# Mutating an antibody Fv against a copper-binding protein

The target is a copper-binding protein from Erythrobacter aureus: MTNARRFSPIFVATVTPASIATGTAKNGNDYAKMQGATVQQDGKADKTMTVMAFGDQHAEVADHLIEGQPVDLAVQYDGGSLKVIGLPRAKAA

The starting Fv, numbered sequentially along each chain, is: VH: EVQLVQSGAEVKKPGSSVKVSCKASGGDTSLKTISWVRQAPGQGLEWMGGYKRVGDKRNYAQKFQGRVTITADESTSTAYMELSSLRSEDTAVYYCARRPPLYYDEGYYNGGQLAYWGQGTLVTVSS VL: DIQMTQSPSSLSASVGDRVTITCRASQSVDSELNWYQQKPGKAPKLLIYDASNLQSGVPSRFSGSGSGTDFTLTISSLQPEDFATYYCQQSYSVIRTFGQGTKLEIK

Structure prediction before any mutation:
């Protein structure tokens, strides 16, 4: 079922975590919750939001997440927060 | 794009061990995750286990717990699966597989899909 | 481990038919359900990820639907190259599991 998630396009943002809380959910998936993160997107005002990397997305990005240091992430709006889709990169020319 | 190249076929005796290699080349060769899947002749796919670099974590299907060990060497972009105490029912083609490395089309991305597969390694255990 | 049950185990259909294969999980896997096609002697090929997203390069006659425990793969107009075995696989748990497979034969 491709329902509500089809409304939330994936975009690239520069995310600077203020703090990072980590844990493991009941299904064994690890997560990193970036609380109070500064989210910067070209052409838009900066926002302060929670950004969440869960499961396989966590596996993809977690070693790039450092408190106070900006990182470019592919993200998608999920309720009042952002979820991490992965690391962005340009396609080979 | 990334390609997964596995070591060659092996013939083993019961009670021995086998170690199959899987080298990532082309594209993104980082071993952030890898999965191992086997298929006995005429049978379906069985997920054996997976490796996750962050936290140096391994998860194994209950059936293989205690007999399988998955390792990775980032310097050579090579993952390994070792299966011990071999029996004739371990005769199968063994695949390594992994998810797409990073960025996709718009839409959902769960990260657990296995988009890239090695060519498979036949392991024959003759009793 | 989460058990995945496919039905039917095999089916025969004619070119042009609409084909439906179902997959049931022993517990909710949300939308974290993937579908693969495998032809004899070949590695599996990803068709559908996250229940309903079409993998790049896969023909649009393939579609997926479902959430929770019940999922469906549909081929809207069967082609001769669709003769294969199809597998569902959940990725909700770090312990992934495949369904038993569905063998699709062309009449």

Every structure and binding outcome here is predicted by computer rather than measured.

## Heavy Lys32 to Tyr

After heavy Lys32 to Tyr, the binder is predicted to hold the target more loosely than the starting design, our template. The lysine forms a salt bridge with target Glu60 and hydrogen-bonds to its backbone. Tyrosine yields no reliable pose, plausibly because the positive charge is gone.

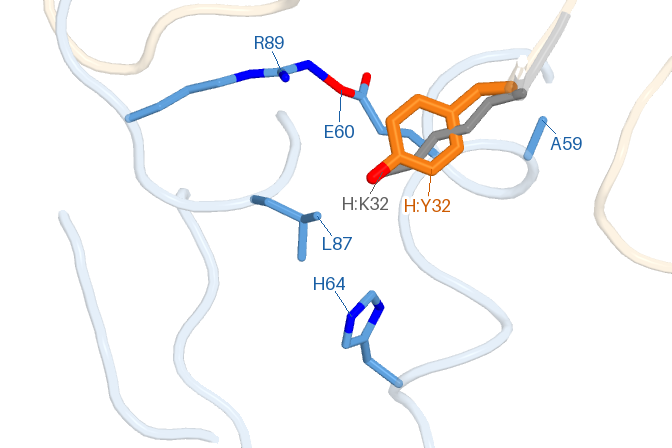
Heavy Lys32 to Tyr, with the old side chain gray, the new one orange, and target residues including Glu60 blue. These views use one predicted model apiece and draw its polar contacts as dashes; the text counts only contacts that most of the models share.

## Light Ser52 to Ile

With light Ser52 to Ile, predicted affinity stays put. This CDR-L2 serine grazes target Thr2, and isoleucine merely brushes Asn3, Ala4 and Arg5. Elsewhere, heavy Tyr103 settles against target Leu87 without evident benefit, so the template stands.

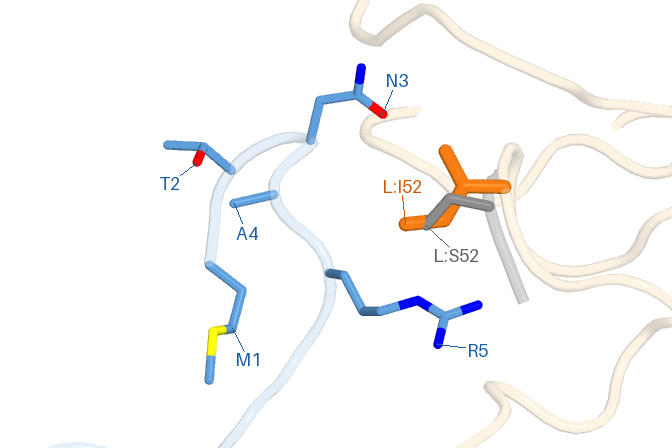
Light Ser52 to Ile beside target Met1 through Arg5.

## Heavy Arg99 to Asn

According to the prediction, heavy Arg99 to Asn makes the binder worse at holding the target. This CDR-H3 arginine bridges the acidic Asp56 and Glu60 on a target helix. Short, neutral asparagine can form neither salt bridge, which may be why the design cannot be placed with confidence.

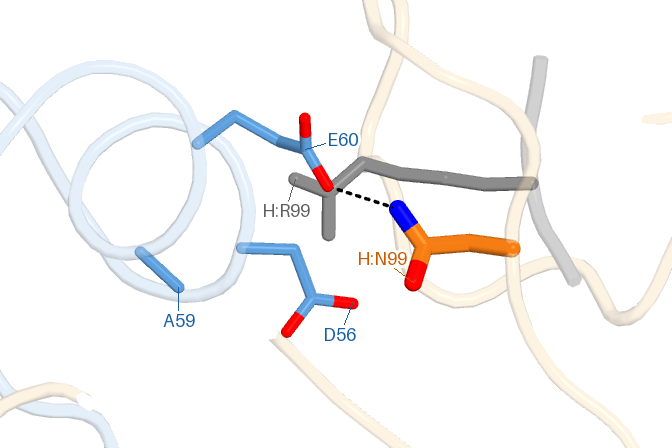
Heavy Arg99 to Asn with target Asp56, Ala59 and Glu60.

## Heavy Lys52 to Ser

After heavy Lys52 to Ser, the modelled grip is looser than the template's. From CDR-H2, lysine pairs with target Asp30, hydrogen-bonds to His58 and rests on Ala59. Serine probably lacks the reach and charge for this job, and no dependable pose emerges.

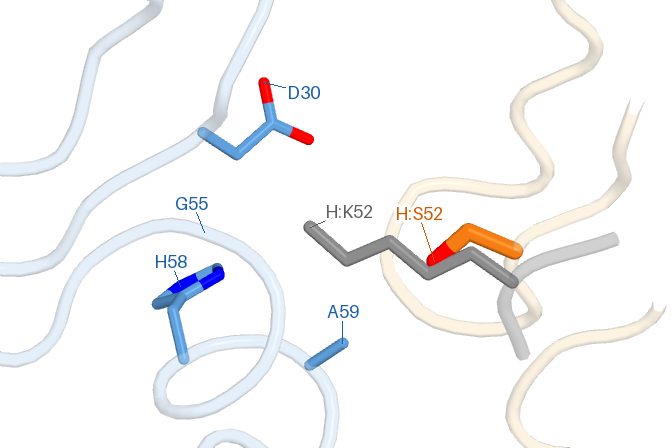
Heavy Lys52 to Ser near target Asp30, His58 and Ala59.

## Light Ala51 to Leu

With light Ala51 to Leu, affinity is expected to hold steady. Alanine has no lasting contact, and leucine only skims target Met1. CDR-L2 seems too peripheral for extra hydrophobic bulk to matter, and alanine stays.

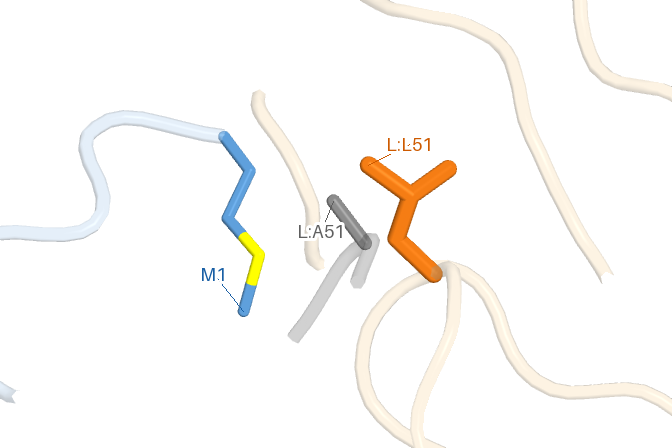
Light Ala51 to Leu beside target Met1.

## Heavy Gly111 to Ser

The prediction is that heavy Gly111 to Ser leaves binding no better or worse. Glycine lightly touches target Asp56 and Gln57, whereas serine rests against Asp56 and hydrogen-bonds to it. Heavy Tyr103 also meets target Leu87. The new bond may only repay the cost of displacing water, and the template keeps glycine.

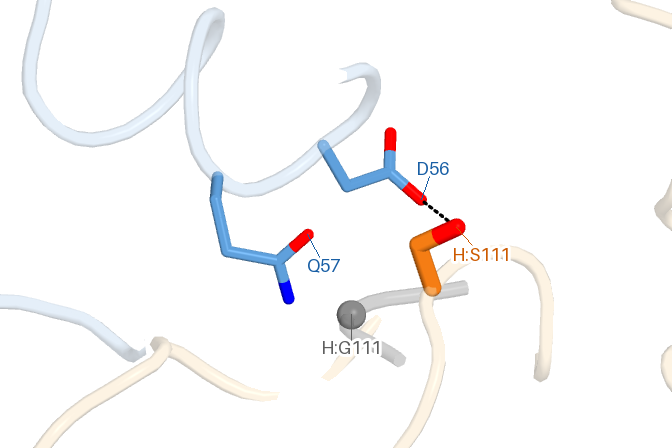
Heavy Gly111 to Ser with target Asp56 and Gln57.

## Heavy Tyr103 to Glu

After heavy Tyr103 to Glu, the binder is predicted to hold on far more loosely than the template. Tyrosine only grazes target Leu87, Pro88 and Arg89, yet glutamate leaves no credible pose. Those faint contacts do not explain the drop, though repulsion from nearby target Glu60 might.

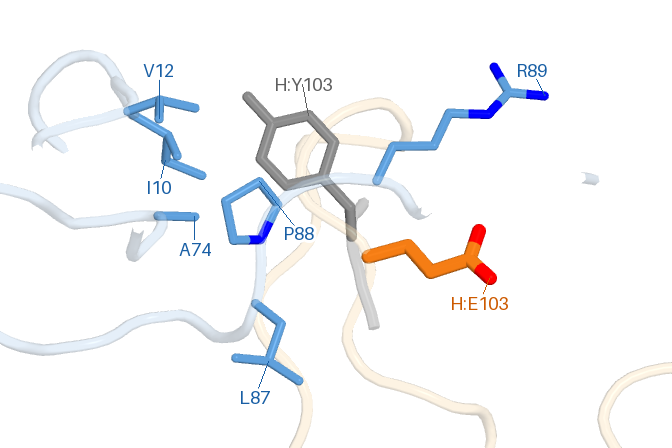
Heavy Tyr103 to Glu among target residues including Leu87, Pro88 and Arg89.

## Heavy Gly111 to Leu

With heavy Gly111 to Leu, computed affinity falls. Glycine sits just off target Asp56 and Gln57, while leucine leaves the pose uncertain. Since serine is tolerated, the likely trouble is a large, greasy side chain in a tight polar spot.

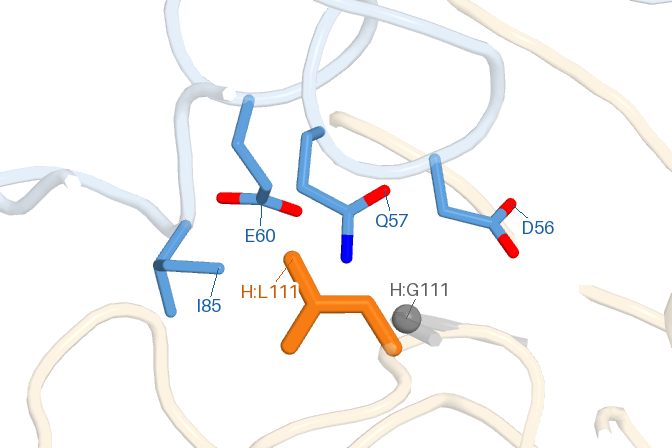
Heavy Gly111 to Leu with target Asp56, Gln57, Glu60 and Ile85.

## Heavy Lys57 to Thr

According to the prediction, heavy Lys57 to Thr weakens the binder's hold. Lysine lies against target Asp30 in a salt bridge, and with threonine no convincing complex forms. Heavy Lys52 pairs with the same aspartate but apparently cannot compensate.

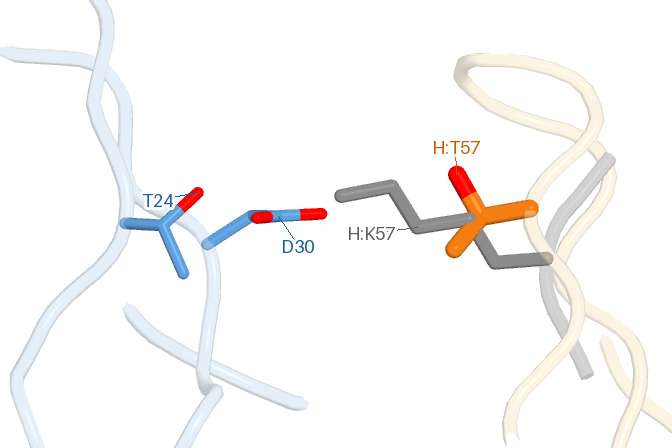
Heavy Lys57 to Thr near target Thr24 and Asp30.

## Heavy Val54 to Ala

After heavy Val54 to Ala, the modelled hold is about as tight as the template's. Valine nestles against target Ala62 and Asp63, while alanine only brushes Asp30, His58 and Ala62. A new hydrogen bond from heavy Tyr104 to the target Ile10 backbone may offset the loss. Valine stays.

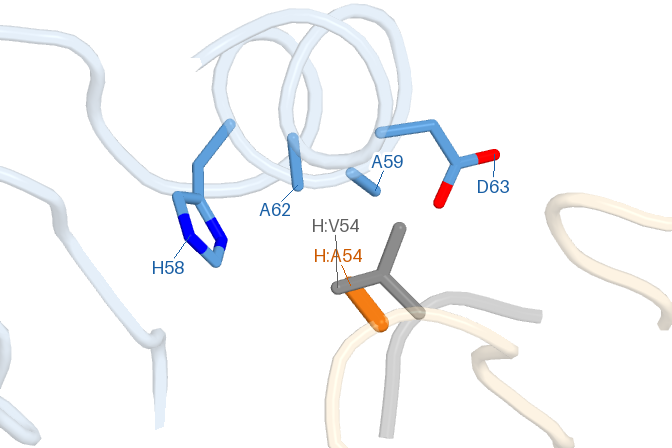
Heavy Val54 to Ala with target His58, Ala59, Ala62 and Asp63.

## Heavy Tyr103 to Asn

With heavy Tyr103 to Asn, predicted affinity hardly moves. Asparagine skims target Leu87, Pro88 and Arg89 as tyrosine does, plus Glu60. The backbones of heavy Leu102 and Tyr104 gain hydrogen bonds to target Glu60 and Leu87, respectively. The mutation is not kept, but it suggests that glutamate's problem is its charge rather than the missing ring.

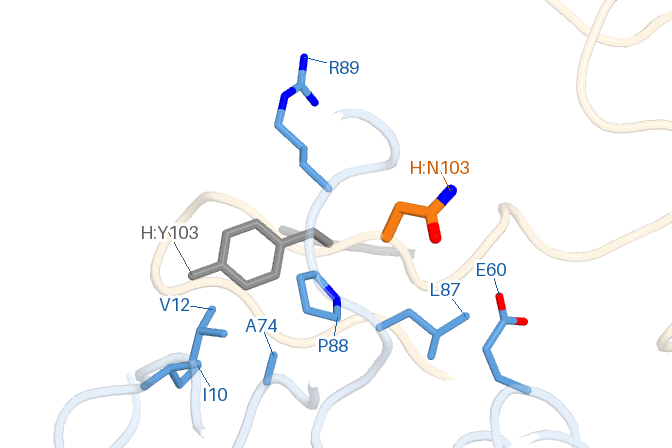
Heavy Tyr103 to Asn among target residues including Glu60, Leu87 and Arg89.

## Light Tyr92 to Lys

In the prediction, light Tyr92 to Lys makes the binder no better or worse at holding the target. Packing against target Asn27 disappears, but hydrogen bonds to Asn27 and Asn29 survive. They come from the binder's backbone, which probably explains the tolerance. The template is unchanged.

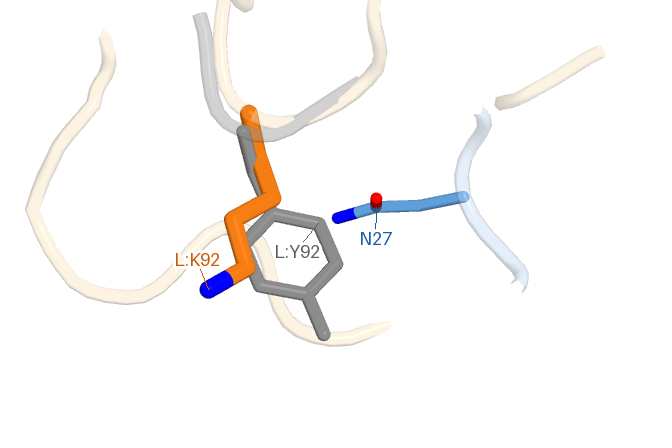
Light Tyr92 to Lys beside target Asn27.

## Heavy Gly107 to Val

After heavy Gly107 to Val, the binder is expected to hold on about as tightly as the template. Both residues make only glancing contact with target Ile10, so the added side chain seems to bury little. Glycine remains.

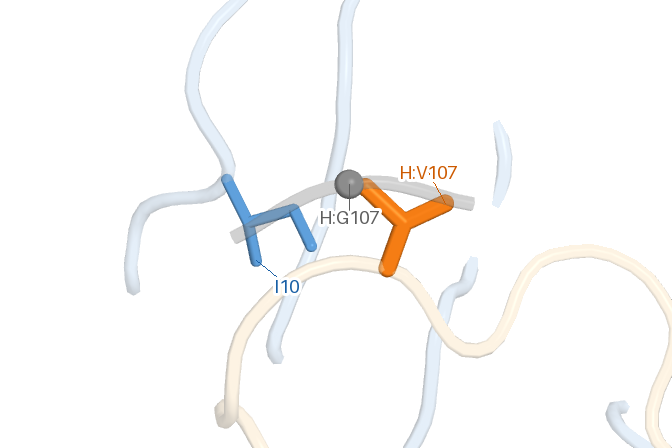
Heavy Gly107 to Val beside target Ile10.

## Heavy Gly112 to Pro

With heavy Gly112 to Pro, predicted affinity rises sharply, and this design becomes the template. Glycine's backbone hydrogen bond to target Asp56 gives way to proline packing against that residue, and heavy Tyr109 loses its backbone bond to target Gln57. In exchange, heavy Tyr103 leans on target Leu87, and heavy Tyr104 hydrogen-bonds to the target backbone at Ile10 and Leu87.

Those gains each appear in earlier designs without benefit, so they may not be the whole story. Glycine is flexible and proline is constrained, so the mutation plausibly holds CDR-H3 in a shape that makes these contacts together.

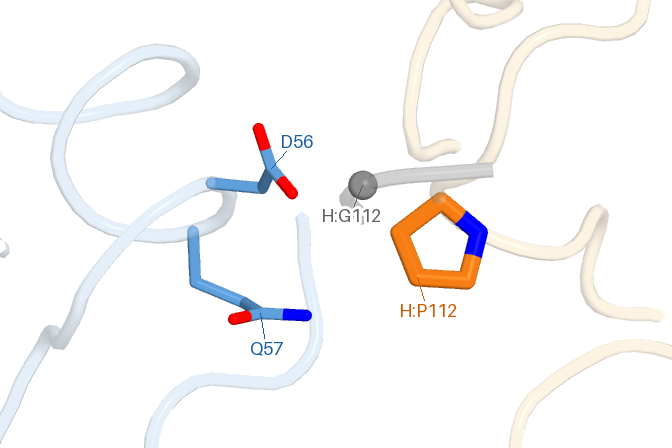
Heavy Gly112 to Pro near target Asp56 and Gln57, with the old binder laid onto the new pose.

## Heavy Arg99 to Lys

According to the prediction, heavy Arg99 to Lys makes the binder far worse at holding the target than the new template. Lysine keeps the salt bridge to target Asp56 but loses the bond to its backbone and the bridge to Glu60. Heavy Gln113 gains a hydrogen bond to Asp56, while heavy Tyr104 loses its backbone pairing with target Arg89. Charge alone seems insufficient without arginine's broad, forked tip to span both acids, and arginine stays.

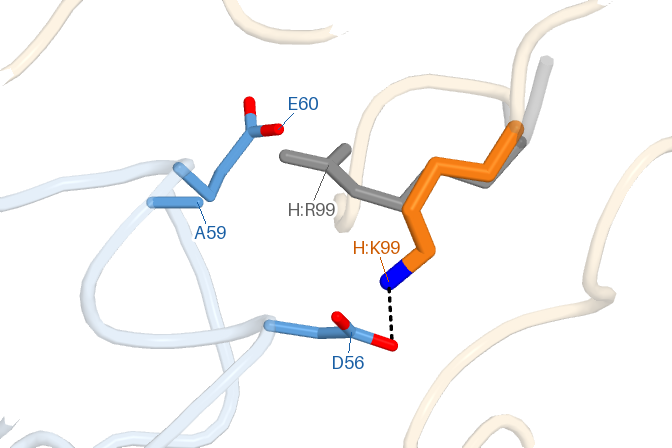
Heavy Arg99 to Lys with target Asp56, Ala59 and Glu60.

## Light Ser93 to Ala

After light Ser93 to Ala, the binder is predicted to hold on more tightly than the template, and the mutation is carried forward. With or without its hydroxyl, this CDR-L3 residue only grazes target Asn27 and Asn29, so the contacts do not explain the gain.

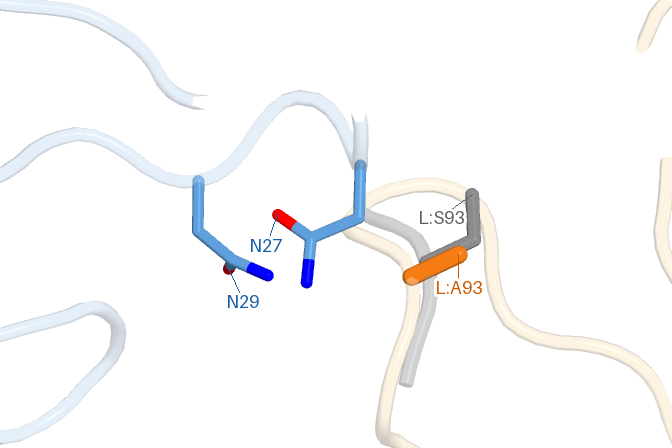
Light Ser93 to Ala near target Asn27 and Asn29.

## Heavy Tyr103 to Leu

With heavy Tyr103 to Leu, computed affinity increases, and the mutation joins the template. Tyrosine by now rests on target Leu87 and Arg89. Leucine keeps just the Leu87 packing, and heavy Tyr109 gains a hydrogen bond to target Gln57. A compact hydrophobic side chain may suit Leu87 best, although asparagine and glutamate were tested on an earlier template.

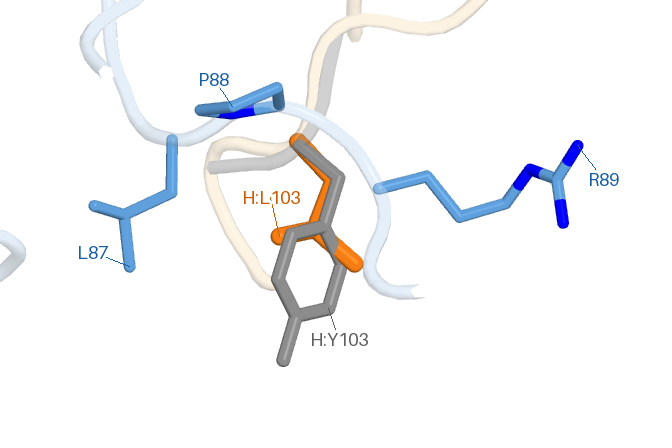
Heavy Tyr103 to Leu with target Leu87, Pro88 and Arg89.

## What this target wants

The best design combines heavy Gly112 to Pro, light Ser93 to Ala and heavy Tyr103 to Leu. It has a confidently modelled interface and far better predicted binding than the start: VH: EVQLVQSGAEVKKPGSSVKVSCKASGGDTSLKTISWVRQAPGQGLEWMGGYKRVGDKRNYAQKFQGRVTITADESTSTAYMELSSLRSEDTAVYYCARRPPLLYDEGYYNGPQLAYWGQGTLVTVSS VL: DIQMTQSPSSLSASVGDRVTITCRASQSVDSELNWYQQKPGKAPKLLIYDASNLQSGVPSRFSGSGSGTDFTLTISSLQPEDFATYYCQQSYAVIRTFGQGTKLEIK

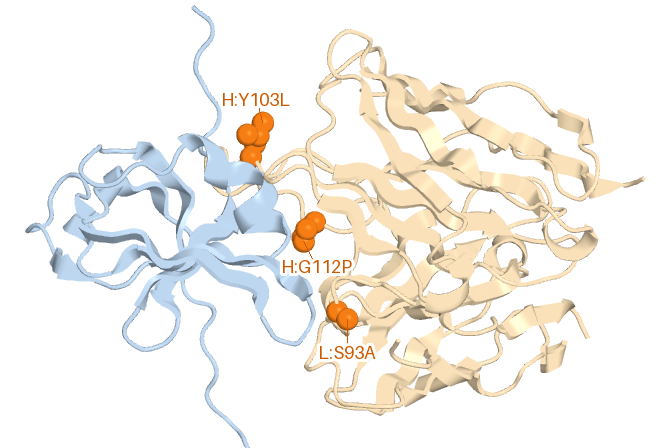
The final complex, with the target pale blue, the binder pale orange and the mutated side chains as orange spheres.

The predictions favor long, positive side chains facing the target's acids: heavy Lys32 at Glu60, heavy Lys52 and Lys57 at Asp30, and specifically arginine at heavy position 99 across Asp56 and Glu60. Light Arg96, never mutated, also pairs with Asp56.

In CDR-H3, they favor heavy Pro112 against target Asp56 and hydrophobic heavy Leu103 against target Leu87. Untested neighbors extend this surface: heavy Tyr104 lies on target Ile10, Val12 and Ala74, heavy Asp105 pairs with target Arg89, and heavy Tyr109 rests on target Ile85. Light Tyr92 and Val94 hydrogen-bond to target Asn27 through their backbones, with alanine preferred over serine between them.

The predictions argue against removing the tested positive charges, placing an acid at heavy position 103, or crowding heavy position 111. Hydrophobic bulk at the fringe, in CDR-L2 or at heavy position 107, brings no expected gain.